The target is CoA pyrophosphatase, a bacterial enzyme, and the binder is a 71-residue miniprotein.

Target sequence: MRWFESIRPSQTCRPCRVLEIEAIASRLAALNPSPAIRGRRAAVIALLVRDEQGELRVPFTRRSYALKLHPGEISLPGGKWEPGDGGALDQTALRELEEELGVAPTRVRILGRLPDVSTVVTDFAIAPFIGYLEHRQPWLCSDGEIEAVIEVPLADILRPGAVRQATVVVRGRERNVIALDYGAHHIWGATGRILKEFVEALEA
Starting binder sequence: MKLEVEIEVEEFEDGSKRFRIRVKIRGKDYEAIHEVPKDELLDFVLALEYLGFFDEDDEDDVEFLKELLSN

Co-folded model of the target and the binder:
Amino acid sequence: MRWFESIRPSQTCRPCRVLEIEAIASRLAALNPSPAIRGRRAAVIALLVRDEQGELRVPFTRRSYALKLHPGEISLPGGKWEPGDGGALDQTALRELEEELGVAPTRVRILGRLPDVSTVVTDFAIAPFIGYLEHRQPWLCSDGEIEAVIEVPLADILRPGAVRQATVVVRGRERNVIALDYGAHHIWGATGRILKEFVEALEA
Amino acid sequence: MKLEVEIEVEEFEDGSKRFRIRVKIRGKDYEAIHEVPKDELLDFVLALEYLGFFDEDDEDDVEFLKELLSN
């Protein structure tokens, strides 16, 4: 028996993997976050999918859009609320997920919602959802919008110290941000803050 | 993480703006130039704010962003 294998819950047994999803859902249900009642609305989704070994992974998108500021500008699938979404922001997240990665909303189980992340100047309230795609499918990326999908193992996100405060220089000044490094990919900004909330929800 | 971000903005008479954004990651330089119509500024500034190119806790950064959105 190897110590490293016992550290990864999803690699220990099949019943543990089932309990992982229900445990995640239960912890998210206990949060009961208060949605922002002001600001422009948007939603994103961290979609849990299993790899061939049964380990949970989270797809992030690298967008082709105009910023092109560094290799692998990385964010979660999502976008702005539109009138056709109705009053439920999980519908916004699911519509954007389908548009961007080709995942039908009927294939996704919403496990819960994390606290909103707000933008100070643009005044958006961004609702992060956690979803589960039980039956894996190929990503059908939107041409011209999504350059690549980066799947980050949930175990790497949850590893102690992985999602951490880091120092970056923005416009000549040092700033503290919340960041995750995965290979050559650097995730920070609002996505980093969302991942911190996710990690904290699962540690509780 | 060794990440540095510089942003320069030029304004035009029609209210559009040209953004020159430079990012240095691990000693490598990247640059993007965007001409953004006035009616797309909110979405563009949202992208900058969401991706972490400004410090929302820094009063100078917040003032800079607000000025970009005001006429």
């Amino acid at each position: 028996m190897r110590w490293f294998e016992s550290i990864r819950p999803s690699q220990t047994c099949r019943p543990c993997r089932v309990l992982e999803i229900e445990a995640i859902a239960s912890r998210l249900a206990a949060l009961n976050p208060s949605p922002a009642i002001r600001g422009r609305r948007a939603a994103v989704i961290a979609l849990l999918v299993r790899d061939e070994q049964g380990e949970l992974r989270v797809p992030f998108t690298r967008r082709s859009y105009a910023l092109k500021l560094h290799p692998g500008e990385i964010s979660l699938p999502g976008g702005k609320w539109e009138p056709g979404d109705g009053g439920a922001l999980d519908q916004t997240a699911l519509r954007e997920l389908e548009e961007e990665l080709g995942v039908a909303p009927t294939r996704v189980r919403i496990l819960g919602r994390l606290p909103d992340v707000s933008t100070v100047v643009t005044d958006f309230a961004i609702a992060p959802f956690i979803g589960y795609l039980e039956h894996r499918q190929p990503w059908l990326c939107s041409d011209g919008e999504i350059e690549a999908v980066i799947e980050v193992p949930l175990a790497d996100i949850l590893r102690p110290g992985a999602v951490r405060q880091a120092t970056v220089v923005v416009r000549g000044r040092e700033r503290n941000v919340i960041a995750l490094d995965y290979g050559a990919h650097h995730i920070w900004g609002a996505t980093g803050r969302i991942l911190k909330e996710f990690v904290e929800a699962l540690e509780a | 993480m060794k990440l540095e971000v510089e942003i320069e903005v030029e304004e035009f008479e029609d209210g559009s703006k040209r953004f020159r954004i430079r990012v240095k990651i691990r000693g490598k330089d990247y640059e993007a130039i965007h001409e953004v119509p006035k009616d797309e500024l909110l979405d563009f500034v949202l992208a900058l704010e969401y991706l972490g190119f400004f410090d929302e806790d820094d009063e100078d950064d917040v003032e800079f962003l607000k000025e970009l959105l005001s006429n």

The site on the target mixes greasy and charged surface. Leu67, Leu69, Phe124, Ile126 and Trp188 offer hydrophobic contact. Arg40, Lys80, Arg171, Arg173, Arg175 and Arg193 bring positive charge, while Glu73 and Asp181 are acidic. The starting binder lays its first strand along the target's Val168 to Val170, pairing backbone to backbone. Its second and third strands sit near Leu69 and His70, its first helix runs past Thr119 to Phe124, and the loop and second helix that follow lie near the arginines.

The structures and the binding outcomes here are all computer estimates, and nothing has been measured in a laboratory. Each design is compared with the template, meaning the best design so far. A design predicted to bind better becomes the new template; otherwise the template stays as it was.

What happens when two acids go in together, L42D on the first helix and D61E on the second? The pair is predicted to improve binding, and this design becomes the template. The binder's Leu42 packed on the target's Arg40 and Thr122; Asp42 forms salt bridges with Arg40 and Lys80 instead. Glu61 keeps a salt bridge with Arg171 but loses the one Asp61 had with Arg175. Placing a negative charge between two positive ones probably helps, though the two changes were not tested apart.

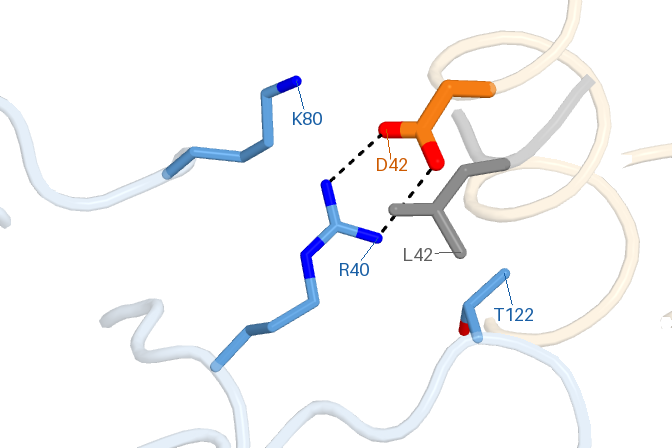
L42D in close-up, with the old side chain gray, the new one orange and the target's Arg40, Lys80 and Thr122 blue. Dashes in these pictures mark polar contacts in a single prediction; the text follows the consensus of the predictions, so the two can differ.

Can the loop after the first helix take an acid in place of an aromatic, with F53D alone? Computed binding goes down sharply. In the template, Phe53 packs on the target's Leu67, His70 and Trp188. With Asp53 the model no longer settles on a reliable placement, so there are no new contacts to read. A likely reason is that a small charged side chain cannot replace the hydrophobic contact Phe53 made there.

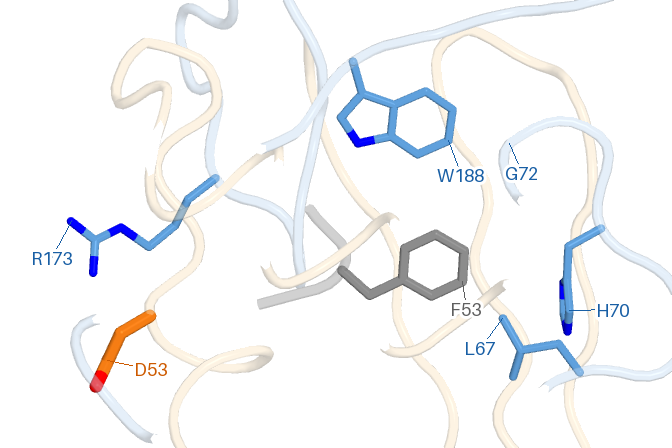
F53D, with the variant laid onto the template's pose, near the target's Leu67, His70, Gly72, Arg173 and Trp188.

What if aromatics go in at two positions, H34F and D42F, along with the acid swaps D57E and E61D? This design is predicted to bind worse. Phe42 packs on the target's Arg40, Thr122 and Phe124, but both of Asp42's salt bridges are gone. Phe34 packs on Lys68 and Leu69, without the hydrogen bond His34 made to the backbone of Ala66. Asp61 regains Arg175, and residue 57 touches nothing steadily in either version. The lost polar contacts may outweigh the added packing, but four changes at once leave the cause open.

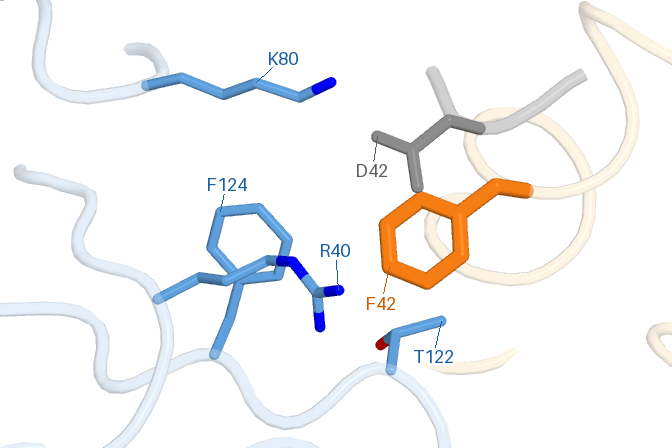
D42F beside the target's Arg40, Lys80, Thr122 and Phe124.

Does the second strand accept a negative charge, with V23E on its own? Predicted affinity falls. Val23 made only a marginal contact with the target's His70. Glu23 packs on His70 more firmly, yet it also comes close to Glu73, another acid. Repulsion between the two like charges is a plausible cost.

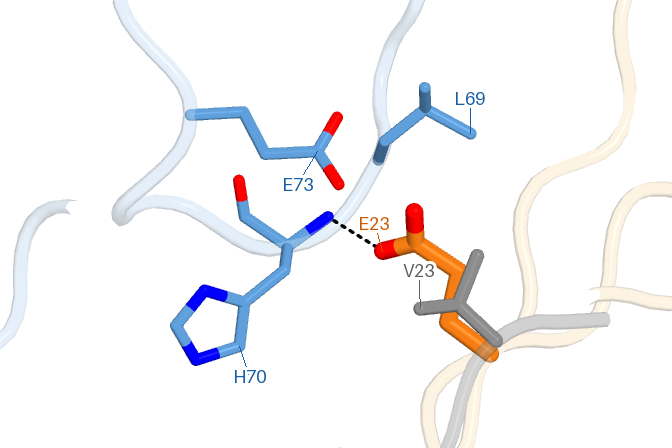
V23E beside the target's Leu69, His70 and Glu73.

Suppose V23E and F53D are combined with two helix changes, L41I and L46F: how does the set of four fare? It is predicted to strengthen binding, and it becomes the template. Asp53 now has a settled place, with a salt bridge to the target's Arg193, packing on Gly189 and Ala190, and a hydrogen bond from its own backbone to Arg175. Phe46 packs on Thr119, Thr122, Phe124 and Ile126, where Leu46 had reached Lys80, Thr122 and Phe124. Glu23 hydrogen-bonds to His70, and residue 41 makes no steady contact before or after. Both V23E and F53D were predicted to hurt when made alone, so their effect seems to depend on what surrounds them. Which partner matters is not shown.

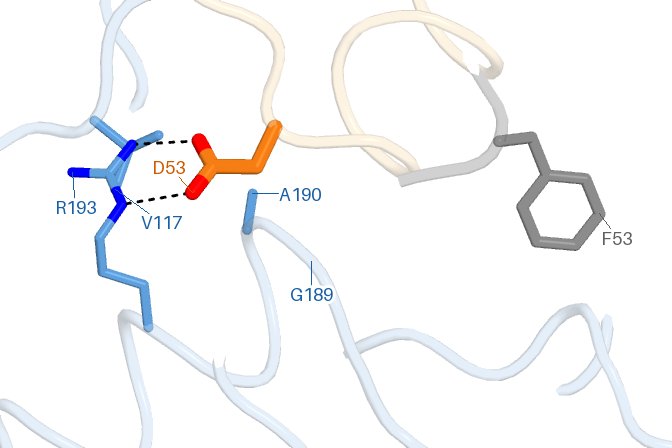
F53D beside the target's Val117, Gly189, Ala190 and Arg193, with the earlier binder laid onto the new pose.

How does the end of the first helix respond to E49F, paired with F54K in the loop? Computed binding drops a long way. Glu49 packs on the target's Thr119, Val120 and Val121, and its side chain hydrogen-bonds to Thr122 and to the backbone of Val120, Val121 and Thr122. Phe54 packs on Val170 and Arg175. Neither replacement is placed reliably. Phe cannot make Glu49's hydrogen bonds, and Lys54 would bring positive charge near Arg175, so either change could be responsible.

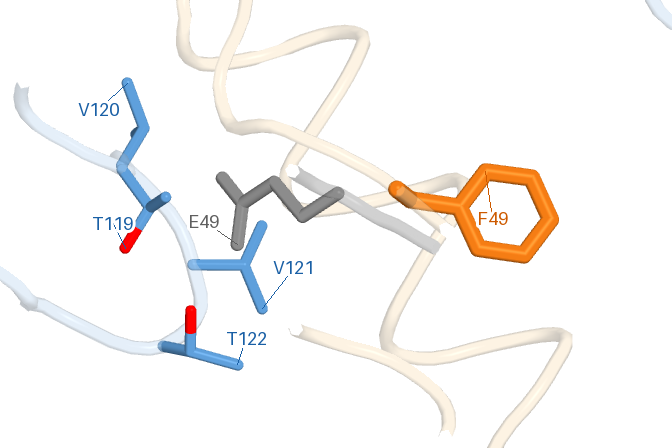
E49F, with the variant laid onto the template's pose, near the target's Thr119, Val120, Val121 and Thr122.

Would a positive charge suit the second strand better, with E23K, while H34V trims the third? The design is predicted to bind far worse. Lys23 actually gains contacts: it packs on the target's Leu69 and hydrogen-bonds to that residue's backbone and to His70. Val34, however, hardly meets Leu69, where His34 had packed on Ala66. Asp53 also loses its packing on Gly189 and Ala190 and its backbone hydrogen bond to Arg175. The contacts at position 23 do not explain so large a drop, and the two changes cannot be separated.

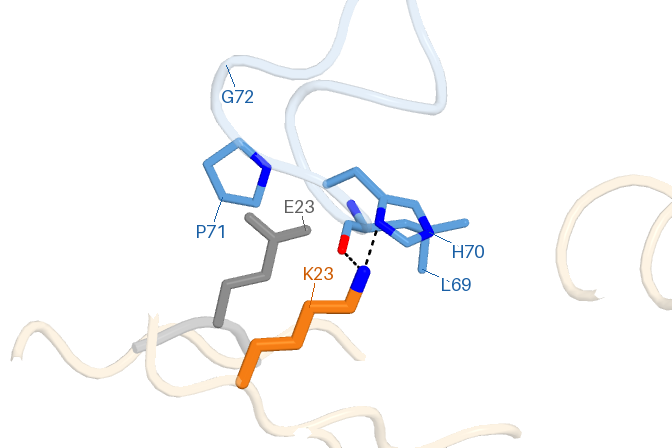
E23K beside the target's Leu69, His70, Pro71 and Gly72.

Can a longer side chain do more on the first strand, with V5M alone? It is predicted to improve binding, and the design becomes the template. Met5 keeps the backbone pairing with the target's Val169 and Arg171 and still packs on Trp188, though it gives up Val170. Nearby, the binder's Met1 now packs on Trp188, and Ile21 and Glu23 pack on Leu69. Met's longer, flexible hydrophobic side chain may suit this surface, with the backbone pairing undisturbed.

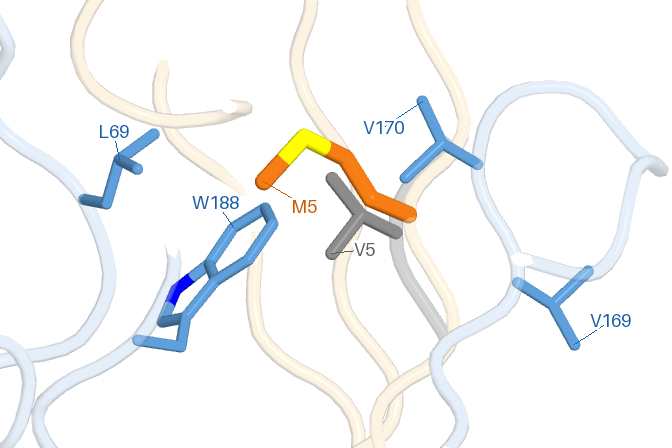
V5M beside the target's Leu69, Val169, Val170 and Trp188.

What does Glu49 contribute by itself, judged by E49S? Predicted affinity falls steeply. Ser49 only grazes the target's Thr119 and Thr122. The packing on Val120 and Val121 is gone, and so are all of Glu49's side-chain hydrogen bonds. Ser is polar but much shorter, so it probably cannot reach the same partners.

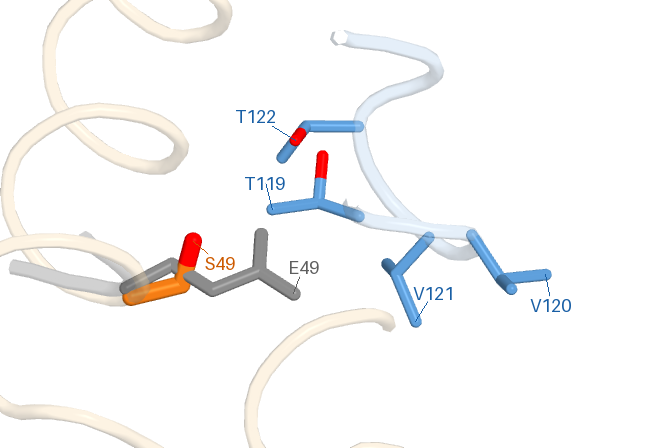
E49S beside the target's Thr119, Val120, Val121 and Thr122.

Does position 53 need its charge, or will a small polar residue do, as in D53S? Computed binding goes down by a wide margin. Asp53's salt bridge with the target's Arg193 disappears, along with its contacts at Gly189, Ala190 and Arg175. Ser53 packs on Val177 instead. Since Ser carries no charge, the lost salt bridge is a reasonable explanation.

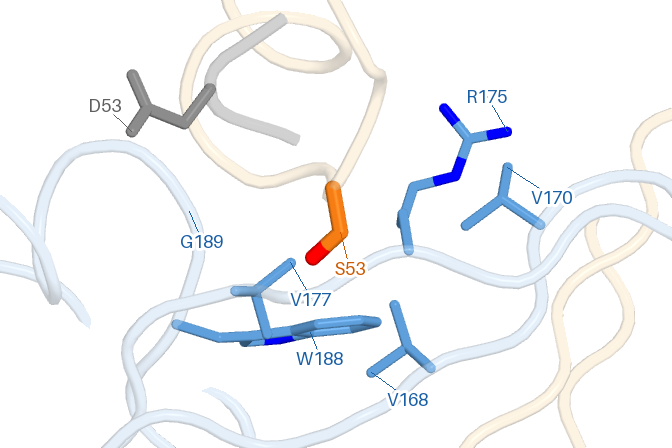
D53S beside the target's Val168, Val170, Arg175, Val177, Trp188 and Gly189, with the template's binder laid onto the new pose.

What if two hydrophobic residues turn polar, I7Q on the first strand and F46S on the first helix? This design is predicted to be a much weaker binder. Ile7 has only slight contact with the target's Arg171, while Phe46 packs on Thr119, Thr122, Phe124 and Ile126. Neither new side chain is placed reliably. Losing Phe46's large aromatic surface looks like the likelier cause, though the pair was not split.

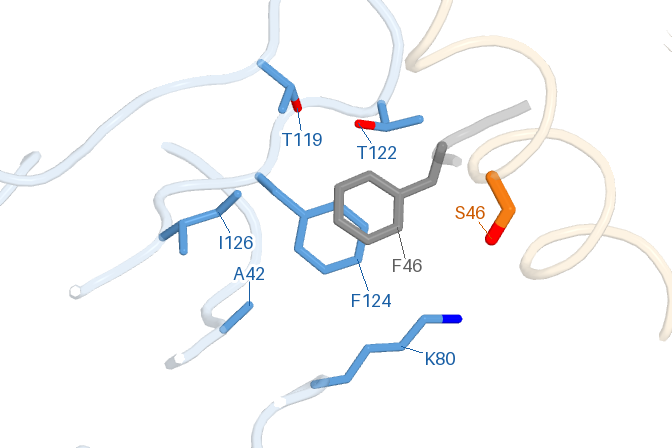
F46S beside the target's Ala42, Lys80, Thr119, Thr122, Phe124 and Ile126.

With its surroundings changed, does position 23 prefer its original residue, through E23V? Binding is predicted to weaken greatly. Glu23 packs on the target's Leu69 and hydrogen-bonds to the backbone of His70, despite sitting near Glu73. Val23 packs on His70 but cannot make that side-chain hydrogen bond. The binder's Tyr30 also loses its hydrogen bond to His70. In this template, the polar contact appears to be worth more than the nearby like charge costs.

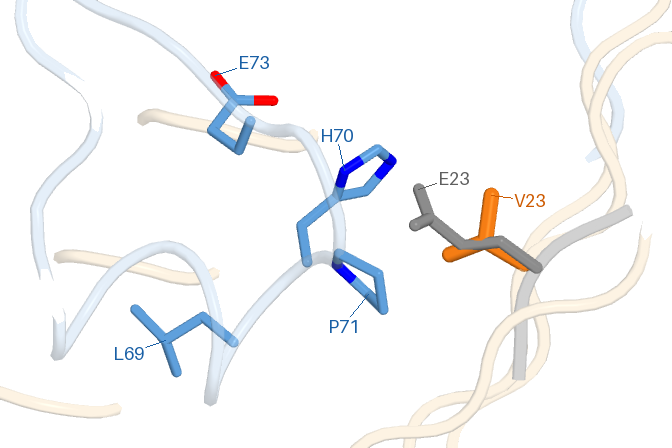
E23V beside the target's Leu69, His70, Pro71 and Glu73.

How much change can the interface absorb at once, with M1E + F44K + F46Y + E49R? Computed binding falls dramatically. In the template, Met1 packs on the target's His186 and Trp188, Phe44 on Leu67, and Phe46 around Phe124, while Glu49 holds its network near Thr122. None of the four replacements is placed reliably. Two hydrophobic residues become charged and one acid becomes a base, which may well be disruptive, but no single change can be blamed.

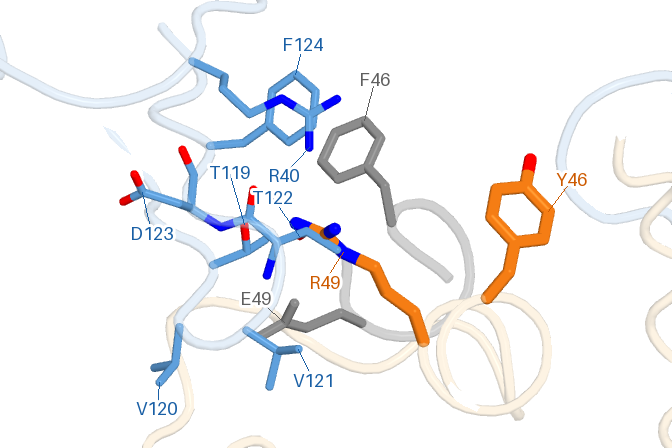
E49R and F46Y, with the variant laid onto the template's pose, near the target's Arg40, Thr119, Val120, Val121, Thr122, Asp123 and Phe124.

Can Tyr stand in for His on the third strand, with H34Y alone? It is predicted to impair binding. His34 packs on the target's Leu67 and Lys68 and hydrogen-bonds to the backbone of Lys68. Tyr34 packs on Ala66 and Leu69 without that bond, and Tyr30's hydrogen bond to His70 is lost too. The larger ring probably does not fit the same spot.

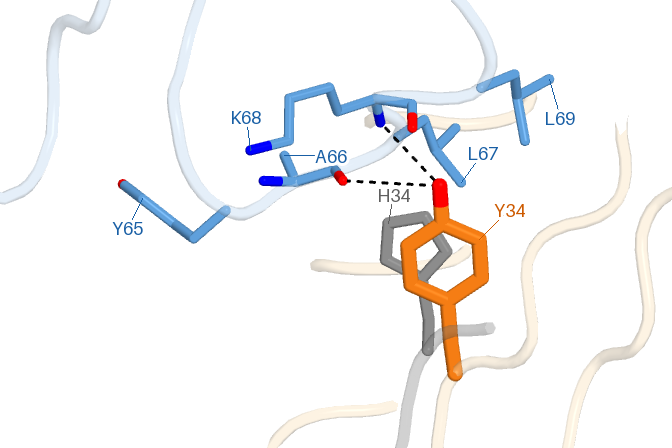
H34Y beside the target's Tyr65, Ala66, Leu67, Lys68 and Leu69.

What if an acid on the first strand is shortened by E6D while D53F brings back the loop's original aromatic? The design is predicted to bind far worse. Glu6 packs on the target's Arg171 and hydrogen-bonds to the backbone of Gly172; Asp6, one carbon shorter, scarcely meets Arg171. Phe53 packs on Leu69, but the salt bridge with Arg193 is gone. Both losses could contribute.

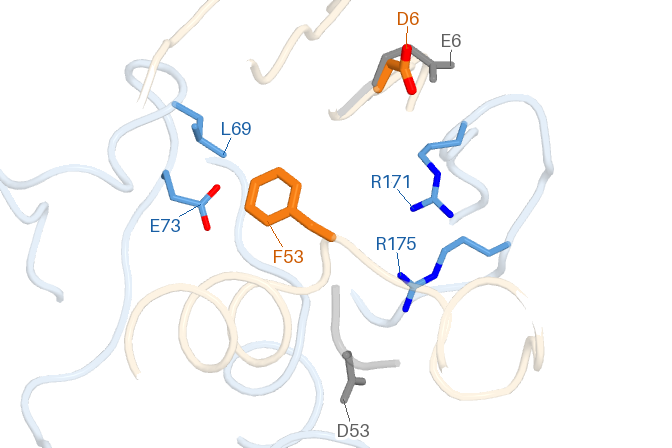
D53F and E6D beside the target's Leu69, Glu73, Arg171 and Arg175, with the template's binder laid onto the new pose.

Could a large aromatic take over at position 49, in the set M1A + E23D + E49W + V62L? Predicted affinity falls heavily. Trp49 packs widely, on the target's Val117, Ser118, Thr119, Phe124 and Ile126, but has none of Glu49's hydrogen bonds. Ala1 loses steady contact, Asp23 keeps only packing on His70, and Leu62 still packs on Val121. The whole binder also shifts, and Glu6 lets go of Arg171 and Gly172. Trp's bulk may drive the shift, though the set does not isolate it.

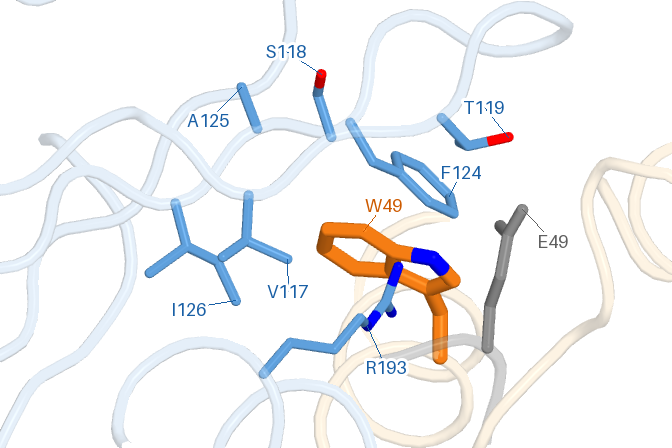
E49W beside the target's Val117, Ser118, Thr119, Phe124, Ala125, Ile126 and Arg193.

Do milder swaps spread across the interface go unnoticed, as in L3V + Y30W + F44H + Y50L? Binding is predicted to be worse. Val3 and Leu50 keep the contacts of the residues they replace. Trp30 still packs on the target's His70 and adds Pro71, but loses Tyr30's hydrogen bond. His44 moves from Leu67 to Lys68. The changes at 30 and 44 look more costly, since those contacts are the ones that alter, but this remains a guess.

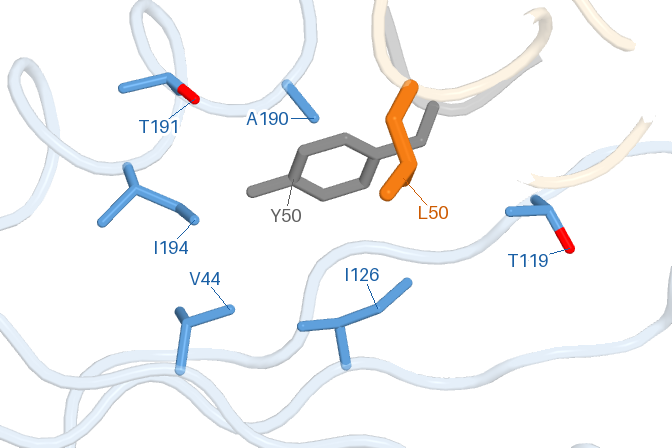
Y50L beside the target's Val44, Thr119, Ile126, Ala190, Thr191 and Ile194.

The best design overall is therefore the one made by V5M. It differs from the start by V5M + V23E + L41I + L42D + L46F + F53D + D61E, and is predicted to bind far better than the start.

Final binder sequence: MKLEMEIEVEEFEDGSKRFRIREKIRGKDYEAIHEVPKDEIDDFVFALEYLGDFDEDDEDEVEFLKELLSN

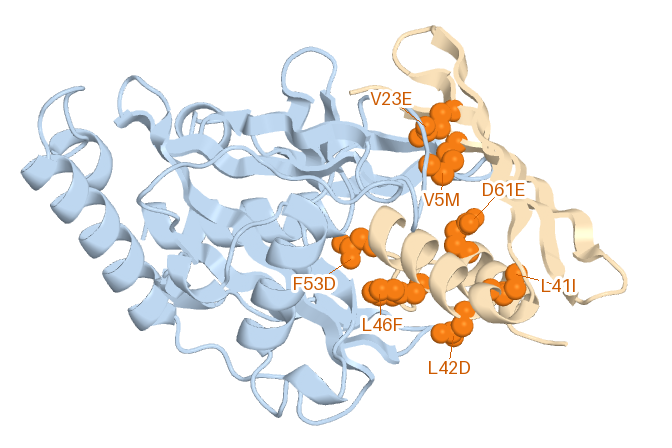
The whole final complex, with the target pale blue, the binder pale orange and the side chains that differ from the start shown as orange spheres.

What does this target want from a binder? The predictions most consistently favor Glu at position 49, where its side chain hydrogen-bonds around the target's Val120 to Thr122. Ser alone is predicted to be far worse, and Phe, Arg and Trp fare no better in mixed sets. Position 53 favors Asp, which pairs with Arg193, but only in the later templates; made alone in the earlier one, the same change was predicted to hurt badly. Position 23 behaves similarly: Glu is favored once its surroundings have changed, and not before.

On the first strand, position 5 favors Met, a long hydrophobic side chain near Trp188. Position 34 favors His over Tyr. Less certain, because the evidence comes only from combined changes, are an acid at 42 facing Arg40 and Lys80, a large aromatic at 46 against Phe124 and Ile126, and Glu at 6 reaching Arg171 and Gly172.

The predictions advise against giving up side-chain hydrogen bonds for extra packing at 49, removing the charge at 53 once it is paired with Arg193, or judging a position from one template alone.